A nanobody against an SseB N-terminal domain

A protein surface with exposed hydrocarbon and scattered charges poses two chemical problems at once. A binder must fit the nonpolar patches closely enough to exclude water, and it must avoid burying polar groups without partners. Here that surface belonged to an SseB protein N-terminal domain-containing protein from Desulfuromonadia, and the binder was a nanobody. Every structure and binding change below was computed by a predictive model, and none was measured.

Target sequence: MTELDKALTVLRQDMTDAKSQSAFYDLFLNATFYVPILDEAAEVEDNAAQKGEVLPLVIEAEGNDYLMLFDTKERLQEWTQADARYVEVPGYVLAATTMPPLHWALNAGTEYSKQFLPDEIAWLRDVVERCNAAAAKQQG

Starting nanobody: QVQLQESGGGLVQAGGSLRLSCVASGRTLSELLNVWFRQAPGKERKFVAAIYGDRTFYAESVKGRFTISRDNAKNTVHLQMNSLKPEDTAVYYCHSLNWNRREAYWGKGTQVTVSS

In silico complex, binder last:
């Protein structure tokens, strides 16, 4: 049970509580996530693996696309049932660079899974942008 | 076909500087999230710095010492590494990503070794 799991558990007791929201989202933005990637180039053509193209794993469900995120390597491996390739990305980079209509699916297959809606991700993106603007003002 | 190529790695004494470059062909880097990752021997690949549009992001361990930038005319991303420490020793990888378009590209990496 990670600190992120504990914060999510508290937030789920009252999704409108500002203190538990801040606790969860601050932990998320400062955490590092394993994002599974597929080497689809190797399946398409004889020499496709030499192109160096790798696709992030996105799952379609109920008409929505989900970028899969895992906060531990073990959770990623349990979900993929294999030694999956991945990139390791901070939450604040994910928030700054994910655009609608893409969703996130955090820790799928666990008790602590959470889906993030595009509006929720946009809100997180705005939080990151305000923090960056504040930091830039202090430098200059 | 898209290719990324890193350069500028090497052996340097602690306190020294290196400038890494990642040159892309087949895709315009200004439209992508460009990330430097590093992997020390026996360790996981860790985030170092990213540039997306005009925004830059840094891991806490490199903030103030490393600077990421992009030269759009040359389709190149740079990582200026100052005040290097032995713990910065790693293979540095350039990745270029777009989550929404399911695009991910990476280079072969460039070795950086910092001696004490």
């Amino acid at each position: 049970m990670t600190e992120l799991d504990k914060a999510l558990t508290v937030l789920r007791q009252d999704m409108t509580d500002a203190k538990s929201q801040s606790a969860f989202y601050d932990l998320f933005l400062n955490a590092t996530f394993y994002v599974p990637i597929l080497d689809e180039a190797a399946e398409v053509e004889d020499n496709a693996a030499q192109k160096g193209e790798v696709l992030p794993l996105v799952i379609e469900a109920e008409g929505n696309d989900y970028l899969m995120l895992f906060d531990t390597k073990e959770r990623l491996q349990e979900w993929t049932q294999a030694d999956a390739r991945y990139v390791e990305v901070p939450g604040y980079v994910l928030a700054a660079t994910t655009m609608p209509p893409l969703h996130w699916a955090l820790n799928a297959g666990t008790e602590y899974s959470k889906q993030f809606l595009p509006d929720e991700i946009a809100w997180l993106r705005d939080v990151v942008e305000r923090c960056n603007a504040a930091a830039a003002k202090q430098q200059g | 076909q898209v290719q990324l190529q890193e350069s500028g790695g090497g052996l340097v004494q602690a306190g020294g500087s290196l400038r890494l470059s990642c040159v892309a062909s087949g895709r315009t880097l200004s439209e992508l999230l460009n990330v430097w990752f590093r992997q020390a021997p026996g360790k996981e690949r860790k985030f170092v710095a990213a540039i997306y549009g005009d925004r830059t992001f840094y891991a806490e361990s490199v903030k103030g010492r490393f600077t990421i930038s992009r030269d759009n005319a040359k389709n190149t991303v740079h990582l200026q590494m100052n005040s290097l420490k032995p713990e910065d020793t790693a293979v540095y990888y350039c990745h270029s990503l777009n989550w929404n378009r399911r695009e991910a590209y990476w280079g072969k990496g460039t070795q950086v070794t910092v001696s004490s």

Residues are numbered sequentially along each chain, without an antibody numbering scheme. In the starting model, binder L33, F47, Y52 and F57 lay along the target helix bearing Y92, V93, A96 and T97. The binder's CDR3 loop reached the neighboring strands, with its W99 between strand and helix. Each round made one or two swaps in the parent sequence, meaning the best design up to that point.

Round 1. The binder bearing F57Y was predicted to engage the target about as tightly as the parent sequence did. In CDR2, either ring rested against target Y92, V93 and A96. Tyrosine adds only a hydroxyl, which apparently neither helped nor obstructed the fit. The parent kept phenylalanine.

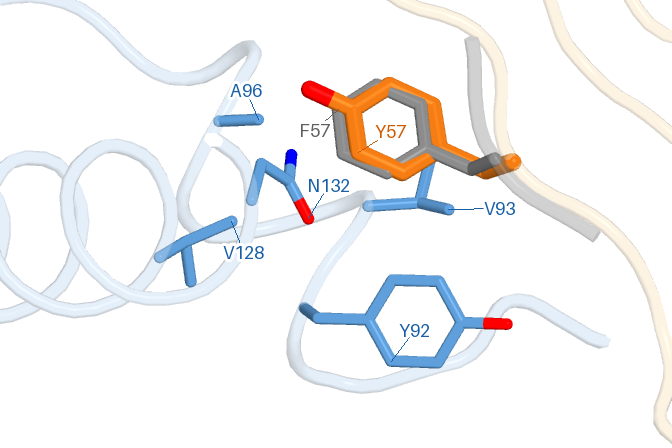
F57Y near target Y92, V93 and A96, with the old side chain in gray, the new one in orange and target residues in blue. Dashes in these pictures mark polar contacts in a single prediction; the description keeps to bonds found in a majority of the models.

Round 2. With the parent sequence as the baseline, F57V with R102K sharply lowered predicted affinity. The variant could not be placed reliably, so its contacts were unknown. Valine removed the ring facing the target helix, while lysine altered the CDR3 residue that had touched target V58 and formed a salt bridge with target D65. Either could have been responsible, and both were dropped.

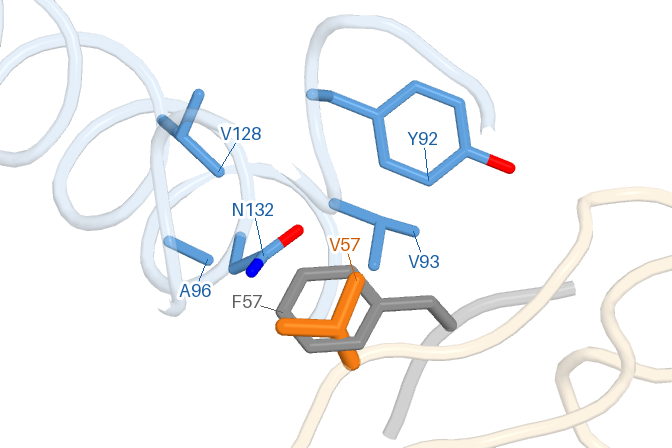
F57V near target Y92, V93 and A96.

Round 3. The thing to know about N98S is that it strengthened the modelled interaction with the target. This CDR3 asparagine had made no consistent contact, and serine only grazed target P56, so direct contacts did not explain the gain. A smaller residue may have let the loop settle better around the binder's adjacent W99. N98S entered the parent sequence.

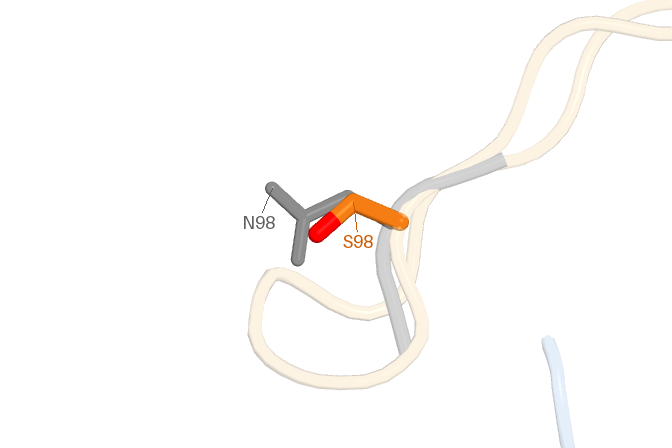
N98S, with no target residue close enough to be drawn.

Round 4. The binder bearing W99F and A104S was expected to hold the target less tightly than the parent did. The binder's tryptophan had contacted target V35, P56, L67, V89, L94 and T97, and hydrogen-bonded to T97. Phenylalanine, smaller and lacking a ring NH, retained only L67 and L94. Binder position 104 also lost its packing and backbone hydrogen bond with target V54. Both losses plausibly contributed, and neither swap was kept.

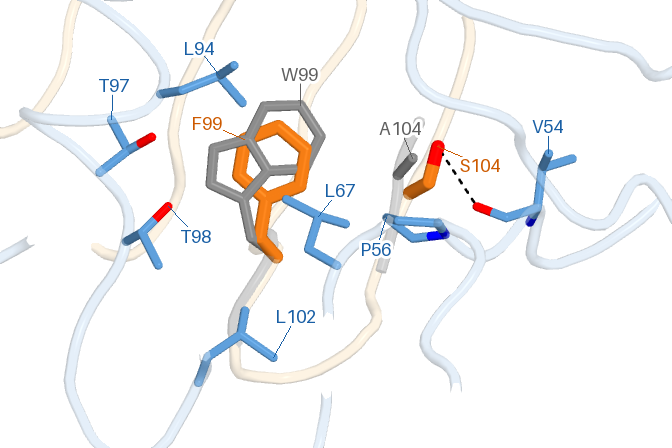
W99F and A104S among target V54, P56, L67, L94 and T97.

Round 5. Against the parent baseline, T56R with N100H lowered computed affinity steeply. In CDR2, threonine had brushed target N132, and arginine found no lasting partner. In CDR3, histidine still touched target M99 but lost asparagine's hydrogen bond to that residue's backbone and its contact with target L102. Binder Y52 also left target M99. A poorer fit along this target loop seemed likely, though the swaps were not tested separately. Both were discarded.

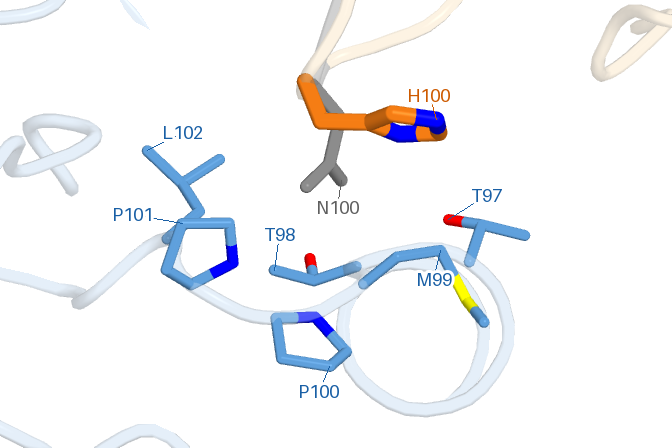
N100H beside target M99, P100 and L102.

Round 6. Combining F57Y with A104M strengthened the predicted interaction. Binder position 57 kept the same helix contacts, as in round 1. At binder position 104, alanine had touched only target V54, whereas methionine reached target I37, P56 and V87. Its long, flexible, nonpolar side chain seemed well suited to this hydrophobic strand surface, making it the likelier source of the gain. Both swaps were carried forward.

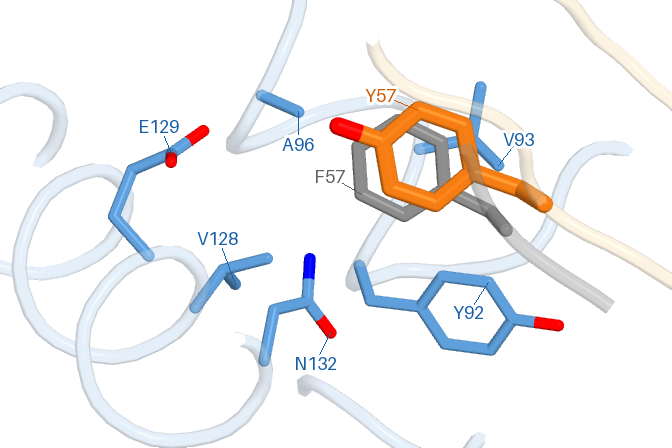
F57Y near target Y92, V93, A96 and V128.

Round 7. The binder bearing Y52A was predicted to engage the target far less tightly than the parent sequence did. The CDR2 tyrosine had covered target T97 and M99, where the helix gives way to a loop, but alanine scarcely reached T97. As this swap came alone, the loss could be assigned to it, probably because a methyl group cannot replace a ring's broad contact. Tyrosine stayed.

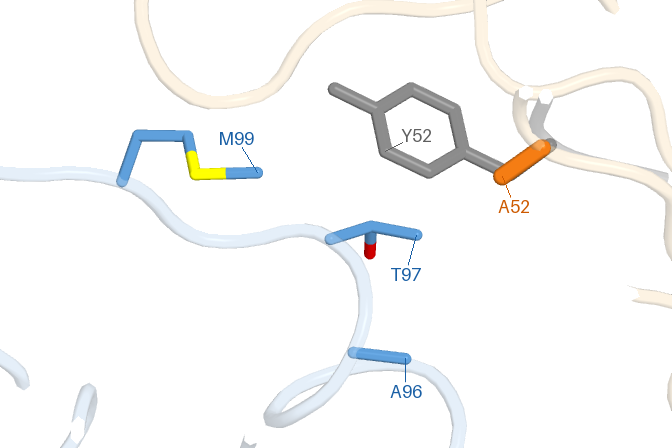
Y52A beside target A96, T97 and M99.

Round 8. Relative to the parent, L33H with R102T greatly reduced expected affinity. No dependable model of the complex emerged. Histidine put a polar ring where CDR1 leucine had met target V93 and T97, and threonine lacked the length and charge of the arginine that had paired with target D65. Both were plausible liabilities, and neither was retained.

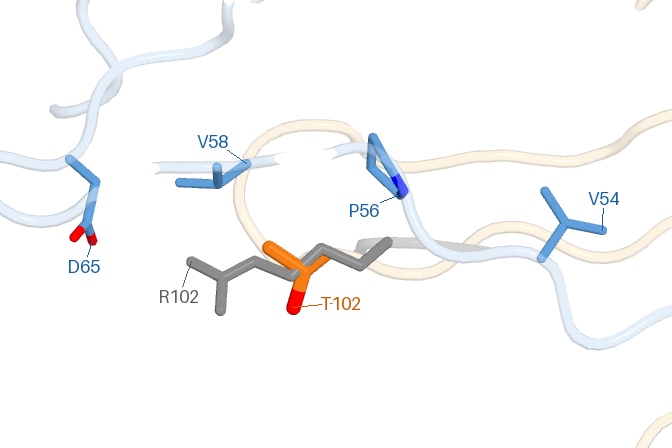
R102T near target V58 and D65.

Round 9. The thing to know about Y57F is that it left the modelled interaction essentially alone. Phenylalanine again met target Y92, V93 and A96. This reversal also clarified round 6: the advantage survived without the hydroxyl, so the credit belonged to A104M. The parent sequence kept Y57.

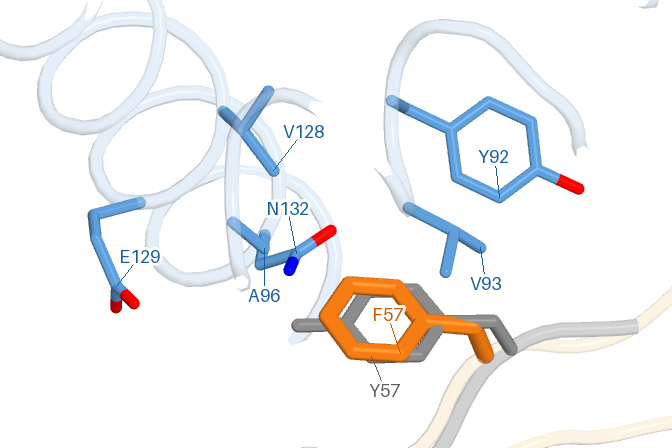
Y57F near target Y92, V93 and A96.

Round 10. The binder bearing S98H and M104R was computed to bind much more weakly than the parent. Its position on the target was uncertain. Arginine could have brought a charge against target I37, P56 and V87, where methionine had rested, and histidine could have crowded the CDR3 loop near target P56. These remained inferences, and both swaps were set aside.

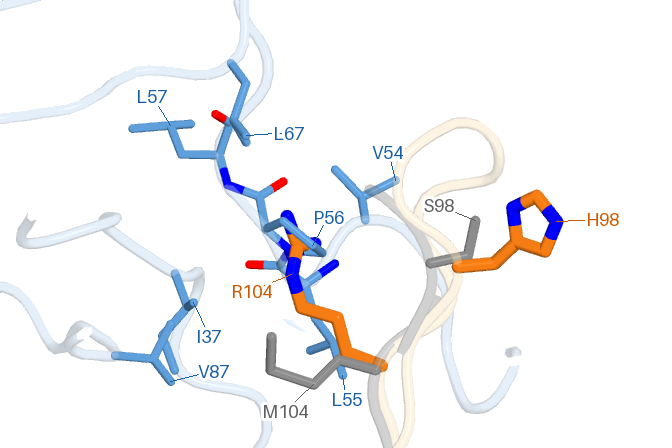
M104R and S98H overlaid on the parent's pose, near target I37, V54, P56 and V87.

Round 11. With the parent sequence as the baseline, Y52H with S98L markedly lowered predicted affinity. Again the model gave no trustworthy arrangement. Histidine offered a smaller, more polar ring to target T97 and M99, while leucine added bulk at binder position 98. Their effects could not be separated, and the parent was unchanged.

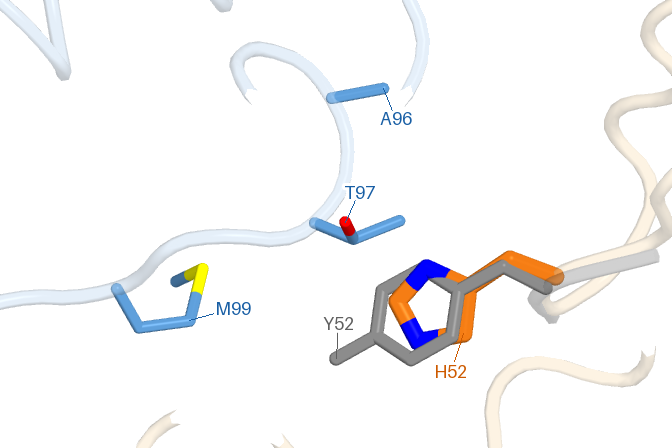
Y52H beside target A96, T97 and M99.

Round 12. Pairing L33I with Y52N severely weakened the modelled interaction. Both new residues touched target T97, but isoleucine lost target V93 and asparagine lost target M99. Binder M104 also slipped off target V87. A new hydrogen bond from binder N100 to the backbone of target P100 evidently did not compensate. The result fitted a need for bulk at binder position 52, although L33I may have contributed. Neither was kept.

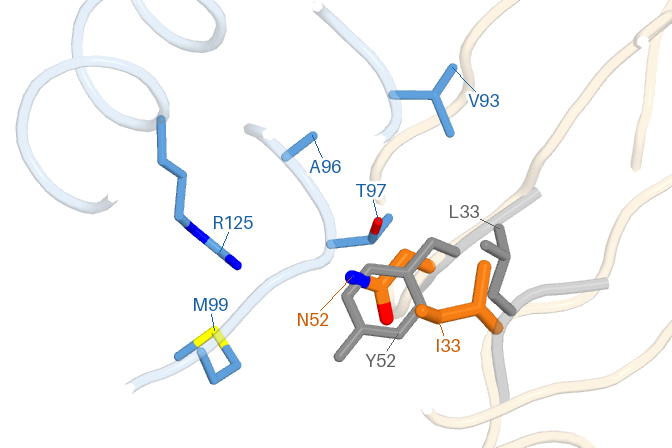
Y52N and L33I near target V93, T97 and M99.

Round 13. The binder bearing E103L and M104I was expected to engage the target far less tightly than the parent did. Binder position 103 made only glancing contact before and after. Isoleucine retained target P56 and V87 and added packing and a backbone hydrogen bond with target V54, but lost target I37. The contacts did not account for so large a drop; isoleucine's branched shape or the removal of glutamate's charge may have mattered. Both swaps were dropped.

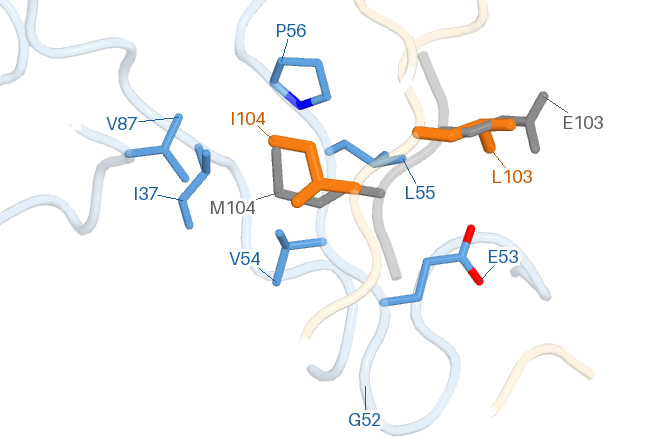
M104I and E103L near target I37, V54, P56 and V87.

Round 14. Against the parent baseline, R55K with Y58S kept predicted affinity about level. In CDR2, lysine preserved arginine's salt bridge with target E129. Serine preserved the hydrogen bond from binder position 58 to target Y92, which made sense because that bond used the binder's backbone. The parent stayed as it was.

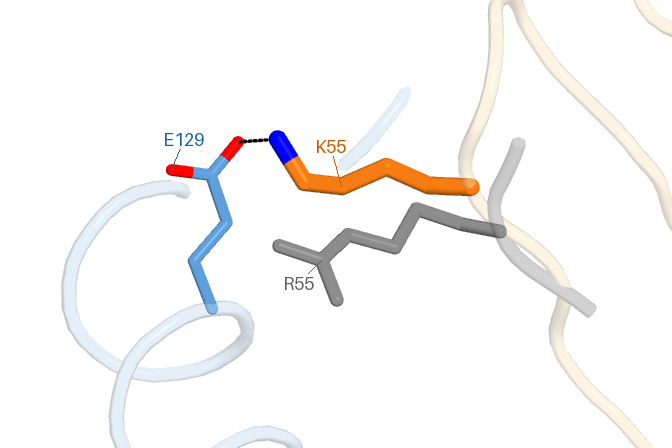
R55K beside target E129.

Round 15. The thing to know about R55I with M104S is that it greatly weakened the computed interaction. Isoleucine gave up the salt bridge with target E129 and lay against target N132. Serine hydrogen-bonded to the backbone of target V54 but abandoned methionine's contacts with target I37, P56 and V87. Uncovering that patch was a plausible cost, though R55I could have shared the blame. Neither swap went forward.

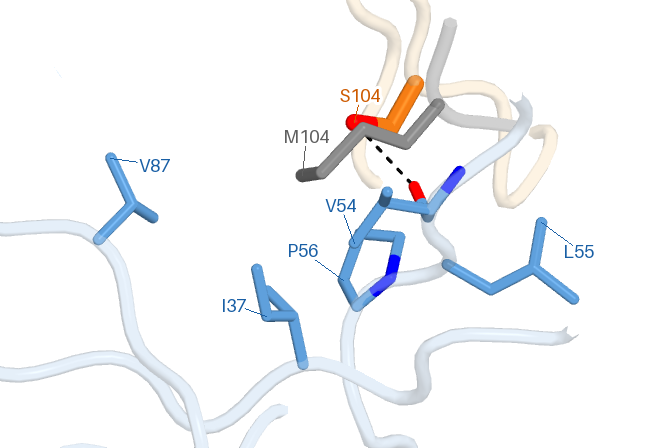
M104S near target I37, V54, P56 and V87.

Round 16. The binder bearing R55S and Y57F was predicted to engage the target more tightly than the parent sequence did. Serine lost the salt bridge with target E129 and only skimmed target N132. Phenylalanine kept its helix contacts and added target V128. Since Y57F alone had been neutral, R55S probably mattered, alone or in combination, perhaps by letting CDR2 sit closer. The salt bridge was evidently dispensable, as exposed ion pairs competing with water often are. Both swaps were adopted.

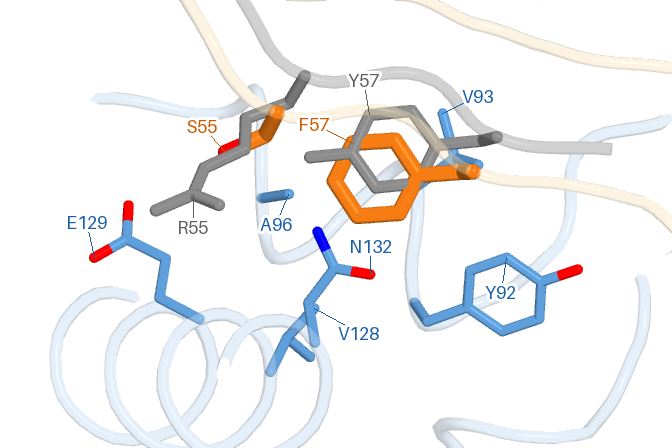
Y57F and R55S near target Y92, V128, E129 and N132.

Round 17. With the parent as the baseline, S98Y with E103L sharply lowered expected affinity. Both original residues had touched the target only lightly near its P56, yet the variant had no reliable binding geometry. Their importance may have lain in shaping CDR3. Each swap echoed earlier losses, but neither was isolated, and both were discarded.

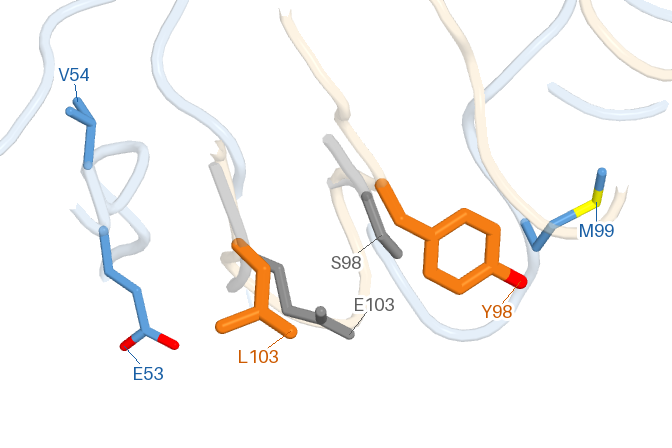
E103L and S98Y with target E53, V54 and M99.

Round 18. On its own, F57N drastically weakened the predicted interaction. The complex could no longer be modelled with confidence. A small polar amide was presumably a poor substitute for the ring that had covered target Y92, V93, A96 and V128. Phenylalanine was retained.

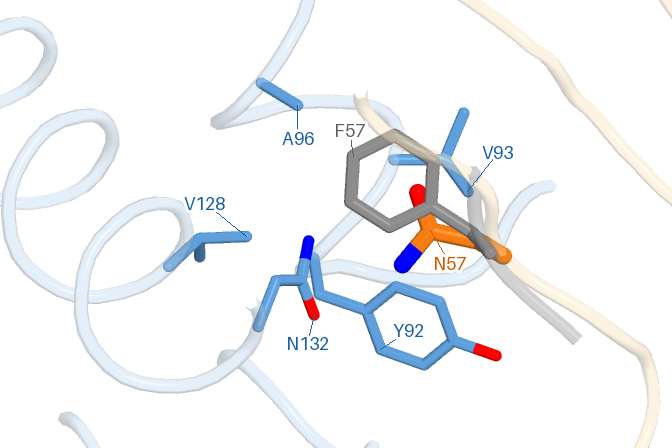
F57N near target Y92, V93, A96 and V128.

The best design came from round 16 and differed from the start by R55S, N98S and A104M. Its interface was modelled with confidence, and its predicted binding was far stronger than the starting nanobody's.

Final nanobody: QVQLQESGGGLVQAGGSLRLSCVASGRTLSELLNVWFRQAPGKERKFVAAIYGDSTFYAESVKGRFTISRDNAKNTVHLQMNSLKPEDTAVYYCHSLSWNRREMYWGKGTQVTVSS

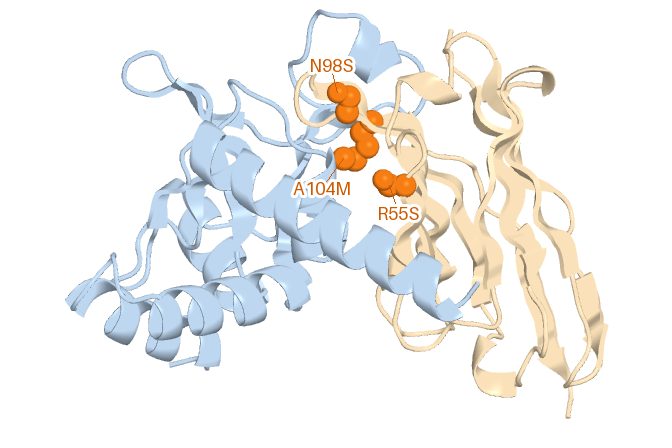
The final complex, with the target in pale blue, the binder in pale orange and side chains that differ from the start as orange spheres.

For this target, the predictions favored broad nonpolar coverage of both helix and strands. On the helix side, that meant an aromatic ring at binder position 57, phenylalanine or tyrosine, and tyrosine at 52 over target T97 and M99. On the strands, it meant methionine at binder 104 against target I37, V54, P56 and V87. The best design also retained binder W99 between the two surfaces, L33 on the helix, N100 bonded to the backbone of target M99, and R102 paired with target D65. Those four were changed only in paired swaps, so their individual importance was less certain.

The predictions also favored small serines at binder 98 and, in company with F57, at 55, where a salt bridge was unnecessary. Binder 58 tolerated serine because it bonded through its backbone. The clearest things to avoid were removing the rings at binder 52 and 57. On the weaker evidence of paired swaps, the predictions also disfavored bulk at binder 98, leucine at 103, and polar, charged or branched replacements for methionine at 104.